# Designing a nanobody against SsrA-binding protein

The target is SsrA-binding protein from the Parcubacteria group: MKNDLPTIAENRRARFDYEVLETFDAGIELRGFEVKSAKTGHMQLAGGYVIVRGIELWLVNSHIPPYQPKNAPPDYKPDRNRRLLMHTEEIKRLAGLIKEKKSSLIPLRAYVKNNLIKIELGLARPRKKSDKREFIKKRSHEREMRETD

The starting nanobody, numbered sequentially rather than by an antibody scheme: QVQLVESGGGLVQAGGSLRLSCAASGSTSRIFSLGWYRQAPGKQRELVAAIHGGIFTEYADSVKGRFTISRGNAKNTVYLQMNSLSVEDTAVYYCAARPLRTGPSRPPPGVPDYWGQGTQVTVSS

The two are predicted to dock like this:
Amino acid sequence: MKNDLPTIAENRRARFDYEVLETFDAGIELRGFEVKSAKTGHMQLAGGYVIVRGIELWLVNSHIPPYQPKNAPPDYKPDRNRRLLMHTEEIKRLAGLIKEKKSSLIPLRAYVKNNLIKIELGLARPRKKSDKREFIKKRSHEREMRETD
Amino acid sequence: QVQLVESGGGLVQAGGSLRLSCAASGSTSRIFSLGWYRQAPGKQRELVAAIHGGIFTEYADSVKGRFTISRGNAKNTVYLQMNSLSVEDTAVYYCAARPLRTGPSRPPPGVPDYWGQGTQVTVSS
Repeated sequence: MKNDLPTIAENRRARFDYEVLETFDAGIELRGFEVKSAKTGHMQLAGGYVIVRGIELWLVNSHIPPYQPKNAPPDYKPDRNRRLLMHTEEIKRLAGLIKEKKSSLIPLRAYVKNNLIKIELGLARPRKKSDKREFIKKRSHEREMRETD
Repeated sequence: QVQLVESGGGLVQAGGSLRLSCAASGSTSRIFSLGWYRQAPGKQRELVAAIHGGIFTEYADSVKGRFTISRGNAKNTVYLQMNSLSVEDTAVYYCAARPLRTGPSRPPPGVPDYWGQGTQVTVSS
């Protein structure tokens, strides 16, 4: 069901940089003029991360350009921090998991459900440089073998 | 690698209607936006209508209420129903597609990556 929902932003670099242990879903607080830009596929999550502050989740370094510059306030910052919406009990659980597993919370993708924009979050650990190199090498080798057959 | 093929253009009298079709082939699973742009002689290409993420429709102000974009049963086809045509609608109409961009670069919104060859629509007075 969730995988059939339209994806409007995807953080593909994150799956290379991190091992994703578990995923969670959150709403996102957006300004009215941000919604069209996000739904038309101009929201970018690469480089984003999530912080927990008390009982609040905040998405840092997400980028939503104004769809038309005239429709945004003059002081609008496309990479402003944005509040994520999740039940307090799950926020507390995530805070514990982050500490216990020495992990980060990373935005993986944005999608639309019931006309609302939702963010899929990954509880994730960074991959080591050597692990990344071996991961790339294995995928390249497998593709070359298929092509030469 | 996406190929876009338009059909349905032609000559029509003012007040008349036309229906354009666009079929996409190739690596179509990567298409996020699919729709129509047009270019009149001496003018810049402009958005006419698009479907984003398969469900969100967008129209230029100049065509709202007259043109309707719709998706075919196969998700790789879009149609543009153009009603109440006027001479100002005369243009080459291009099918255009944009993939969902996933990298760290922050390009400005708007320019499709893939274009059809275009189909001429001419509205006579």

All structures and binding effects here are predictions from modelled interfaces, not measurements.

## The CDR2 and CDR3 contacts

Trial 1 introduces H52N+E58F+R106N into the starting nanobody, the first parent, and gives a far poorer predicted binder. In the parent, H52 rests on target T40, E58 forms a salt bridge with target K36 and a hydrogen bond to Y67, and R106 bonds to the target backbone at A46 and N61. The variant cannot be placed reliably. Phenylalanine cannot replace glutamate's charge pairing, a plausible cost, but no mutation is isolated.

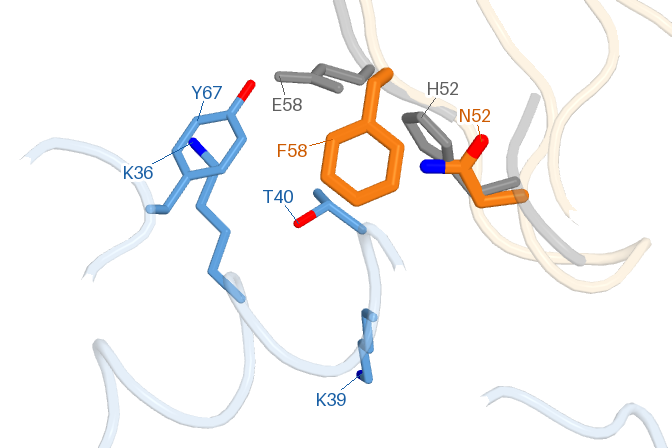
Binder E58F and H52N near target K36, T40 and Y67, with old side chains gray, new ones orange and target residues blue. In every panel, a dashed line is a polar contact in that particular model; the discussion ignores those that don't recur across predictions.

Trial 2, F56W+R106Y, ranks worse than the parent. Binder F56 lies against target K39, whereas the larger tryptophan meets target V112 instead. Binder Y106 gives up the arginine's hydrogen bonds and its contact with target H63, and finds no lasting partner. Either change could be responsible.

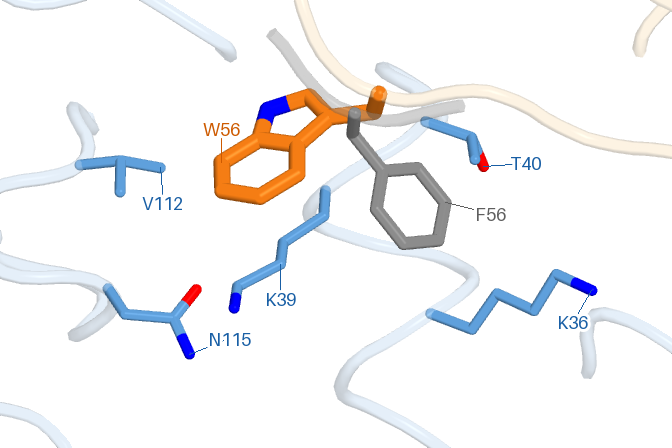
Binder F56W with target K36, K39, T40 and V112.

In trial 3, G53D+P104A scores far below the parent. Binder G53 only grazes target P6, and binder P104 brushes target Q44 and A46. These faint contacts do not explain the drop, and the variant has no dependable pose. Glycine and proline both influence backbone shape, so a loop may be disturbed.

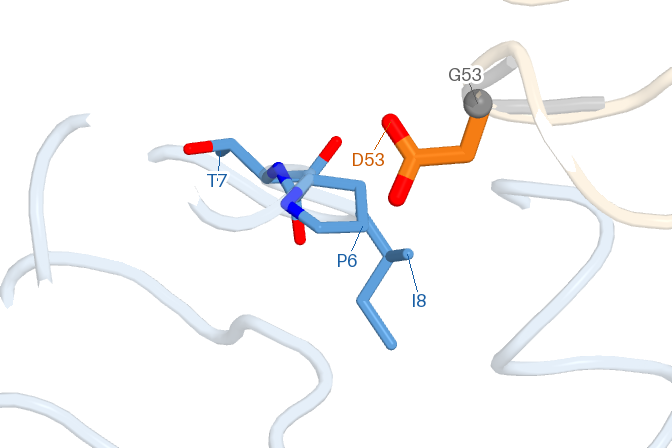
Binder G53D, laid onto the parent's pose, near target P6, T7 and I8.

## The loops around the target's N-terminal segment

Trial 4 makes F32M in CDR1 and is expected to reduce affinity. Methionine touches the same target residues as phenylalanine: I8, T40 and G41. Elsewhere, binder R30 even gains a salt bridge with target E10, and binder R98 a contact with target H42. The contacts alone do not account for the loss; perhaps a rigid, flat ring fills this spot better than a flexible chain.

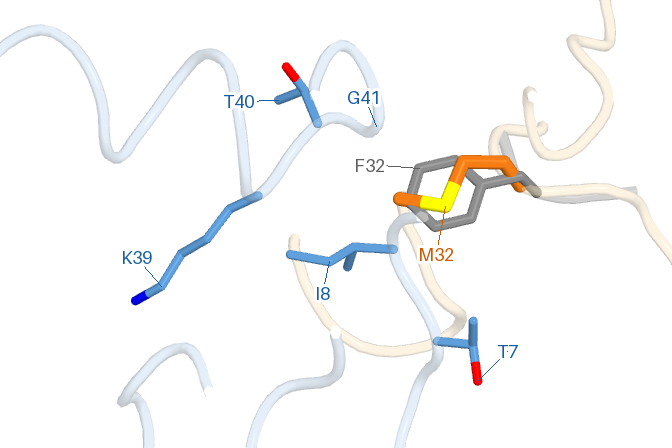
Binder F32M with target I8, T40 and G41.

Trial 5, T102Y, ranks about level with the parent. Tyrosine keeps threonine's contacts with target E10 and R12 and adds a hydrogen bond to E10, while binder L100 loses touch with target A9. Gain and loss may cancel, and the mutation is not kept.

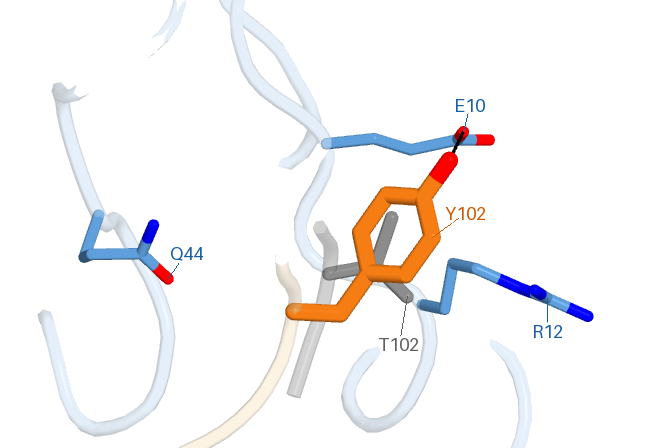
Binder T102Y with target E10, R12 and Q44.

With F32S+R98Y+G103Y, trial 6 is far less likely to bind, by the model. Serine removes the ring that covers target I8, T40 and G41. Tyrosines replace the arginine that bonds to the backbone of target T40 and the glycine that skims target Q44 and A46. No trustworthy pose emerges, and the effects cannot be separated.

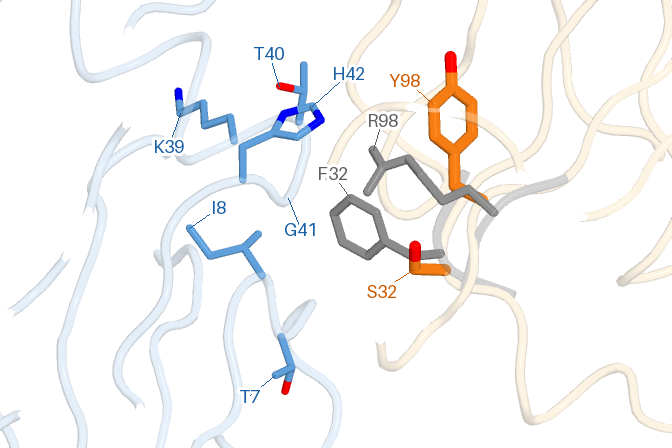
Binder F32S and R98Y, laid onto the parent's pose, near target I8, T40, G41 and H42.

Trial 7 tests G53D alone, and it ranks far worse than the parent. Again the binder has no reliable placement, so this mutation is enough to produce a drop like that of trial 3. The spot beside target P6 may have no room for a charged side chain, or CDR2 may need backbone angles that favor glycine. The effect of P104A remains unknown.

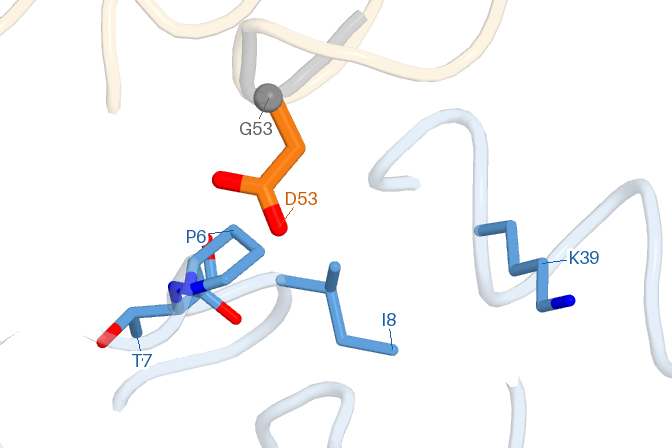
Binder G53D, superposed on the parent's pose, with target P6, T7, I8 and K39.

## The far side of CDR3

Trial 8, G103S+R106Y+P109F, leaves predicted binding about unchanged. Binder F109 keeps proline's contacts with target H42 and P65 and extends to Y67. Binder S103 only brushes target Q44, and binder Y106 has no persistent partner. The wider aromatic contact brings no net gain in this combination, and the parent stays.

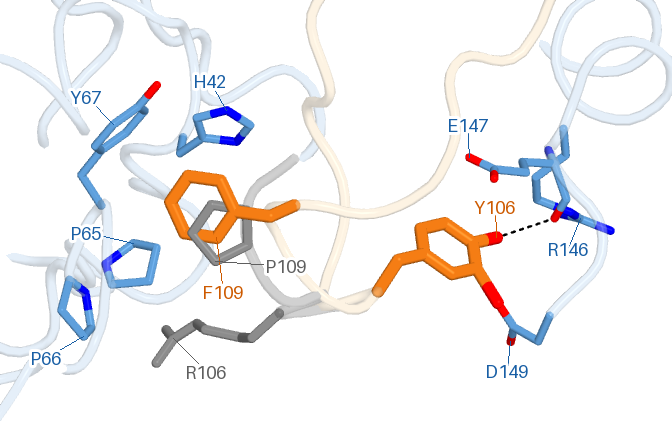
Binder P109F and R106Y with target residues including H42, P65 and Y67.

R106Y by itself, in trial 9, scores about the same as the parent and is not adopted. Tyrosine leans on target Q44 in place of arginine's contacts with target A46, N61 and H63. The arginine's hydrogen bonds therefore seem dispensable, which points to F56W as the likelier cause of the loss in trial 2.

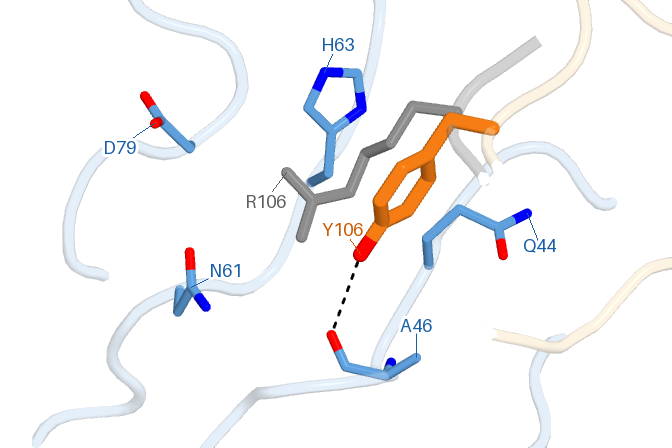
Binder R106Y with target Q44, A46, N61 and H63.

## The surface around target I8 and K39

Trial 10 combines H52Y+F56W+L100S and is a far poorer predicted binder. It enlarges the rings facing target T40 and K39, and swaps the leucine lying along target T7, I8 and A9 for a small polar residue. Crowding and lost hydrophobic contact are both plausible, but the modelled complex is too uncertain to distinguish them.

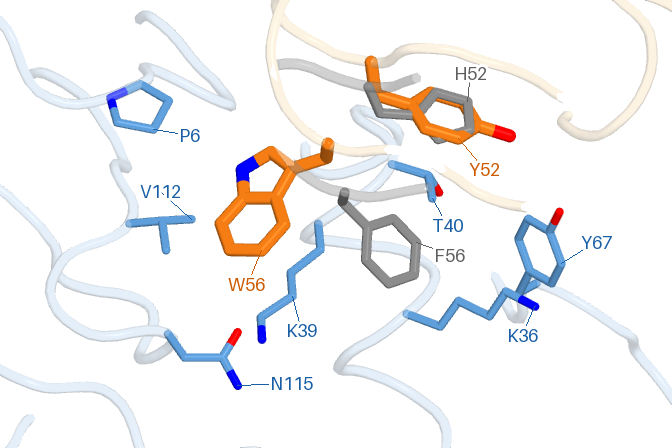
Binder F56W and H52Y with target K36, K39, T40 and V112.

Trial 11, L100W, is expected to reduce affinity greatly. Leucine fits against target T7, I8 and A9, while the tryptophan variant finds no convincing pose. Both side chains are hydrophobic, so size and shape probably matter here: the broad indole may not fit against the target strand.

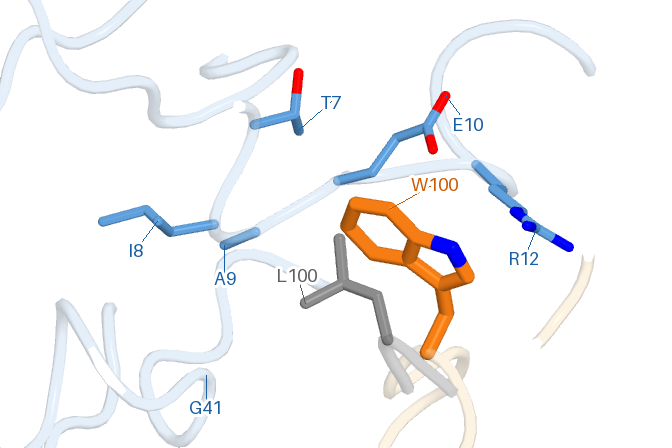
Binder L100W with target T7, I8, A9 and G41.

In trial 12, I55Y+F56Y is a better predicted binder and becomes the parent. Where isoleucine touches only target P6, binder Y55 also reaches target I8 and V112 and hydrogen-bonds to the backbone of K39. Binder Y56 keeps target K39 and adds K36 and T40, and binder R98 gains contact with target H42. Tyrosine seems to suit this mixed surface, offering a ring to nonpolar groups and a hydroxyl to exposed backbone. The credit belongs to the pair, since neither is tested alone.

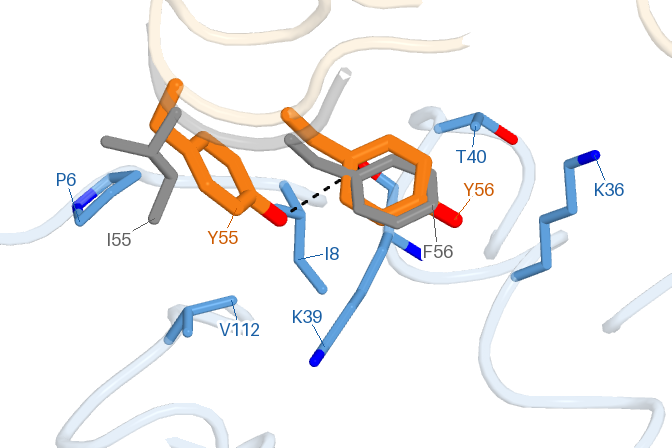
Binder I55Y and F56Y with target P6, I8, K36, K39, T40 and V112.

## CDR3 beside target Q44

Trial 13 adds P107R, which scores above the parent and is carried forward. Proline only grazes target Q44, and arginine makes no lasting target contact. However, the backbone of binder G103 gains a hydrogen bond to target Q44, while binder R106 leaves target H63. The benefit may be indirect, with the loop settling differently once proline's constraint is gone.

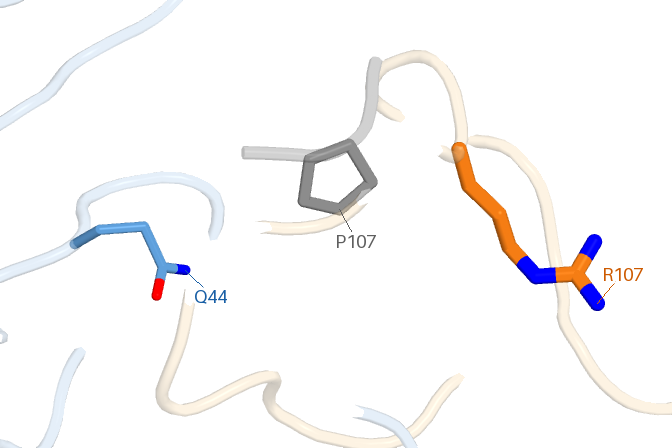
Binder P107R with target Q44.

Trial 14, G103R+R106S+V111T, ranks better and becomes the next parent. Binder R103 retains the backbone hydrogen bond to target Q44, and binder positions 106 and 111 have no stable target partner before or after. The differences lie elsewhere: binder P104 settles against target Q44 and binder P109 reaches target Y67, while binder Y56 loses target K36. A shift in CDR3 could explain the gain, though it cannot be assigned to one mutation.

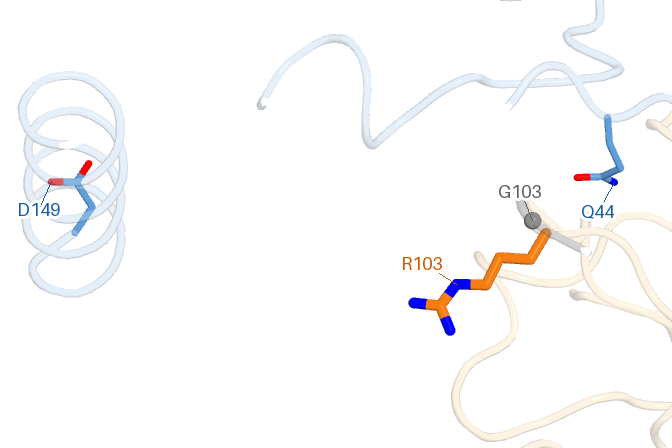
Binder G103R with target Q44 and D149.

## The patch from target K39 to H42

Trial 15 makes Y55N+Y56H+R103L and scores far below the parent. Binder N55 loses all of tyrosine's contacts, with target P6, I8, K39 and V112. Binder H56 keeps target K39 but not T40, and binder R30 now sits near the like-charged target R12. Because binder L103 preserves the backbone bond to target Q44, the lost tyrosines are the likelier cause.

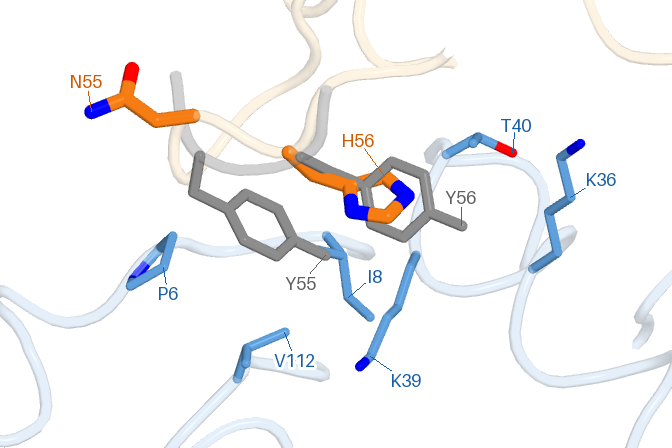
Binder Y55N and Y56H with target P6, I8, K39, T40 and V112.

By the model, H52L+R98V in trial 16 is far less likely to bind. In the parent, H52 touches target T40, while R98 bonds to that residue's backbone and lies against target H42. Neither aliphatic replacement can make a side-chain hydrogen bond. That may matter, but the variant's placement is too doubtful to show what happens.

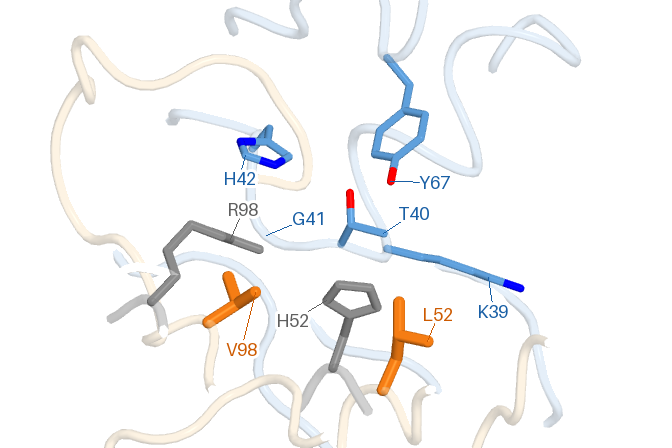
Binder H52L and R98V with target T40, G41 and H42.

Trial 17, R98Q, ranks far worse than the parent. Glutamine only skims target T40 and H42, without arginine's hydrogen bond. Binder L100 also loses target G41, and the backbone of binder G110 loses its bond to target H42. Polarity alone appears insufficient. Arginine's length and positive charge may suit the backbone carbonyl of target T40 at the end of a helix, helping hold the rest of CDR3 in place.

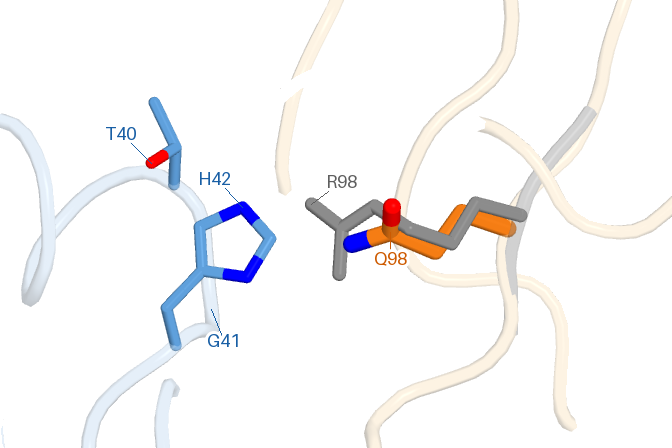
Binder R98Q with target T40, G41 and H42.

## The whole interface

The best design comes from trial 14 and carries I55Y+F56Y+G103R+R106S+P107R+V111T. It is a far better predicted binder than the starting nanobody, and its interface is modelled with moderate confidence.

Its sequence is: QVQLVESGGGLVQAGGSLRLSCAASGSTSRIFSLGWYRQAPGKQRELVAAIHGGYYTEYADSVKGRFTISRGNAKNTVYLQMNSLSVEDTAVYYCAARPLRTRPSSRPPGTPDYWGQGTQVTVSS

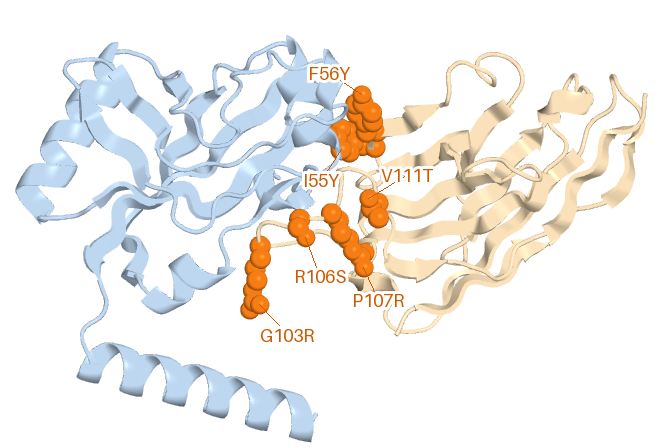
The whole final complex, with the target pale blue, the binder pale orange and side chains that differ from the start as orange spheres.

The predictions favor a binder that covers target P6, I8 and V112 and the stretch from K39 to H42. In CDR2, they prefer tyrosines together at 55 and 56, with glycine kept at 53. Single mutations support phenylalanine at binder position 32, a long, positive arginine at 98 and a medium-sized hydrophobic leucine at 100. Binder H52 against target T40, and the acidic binder E58 against target K36 and Y67, also seem worth keeping, though they are changed only in combinations.

Further along CDR3, the binder uses backbone hydrogen bonds to target Q44 and H42, with binder P104 and P109 lying against the surface. Loop shape appears to count for more here than added side-chain contacts, and positions 102 and 106 each accept tyrosine without benefit. The predictions argue against aspartate at binder position 53, methionine at 32, glutamine at 98, tryptophan at 100 and probably at 56, and trading the tyrosine pair for smaller polar residues.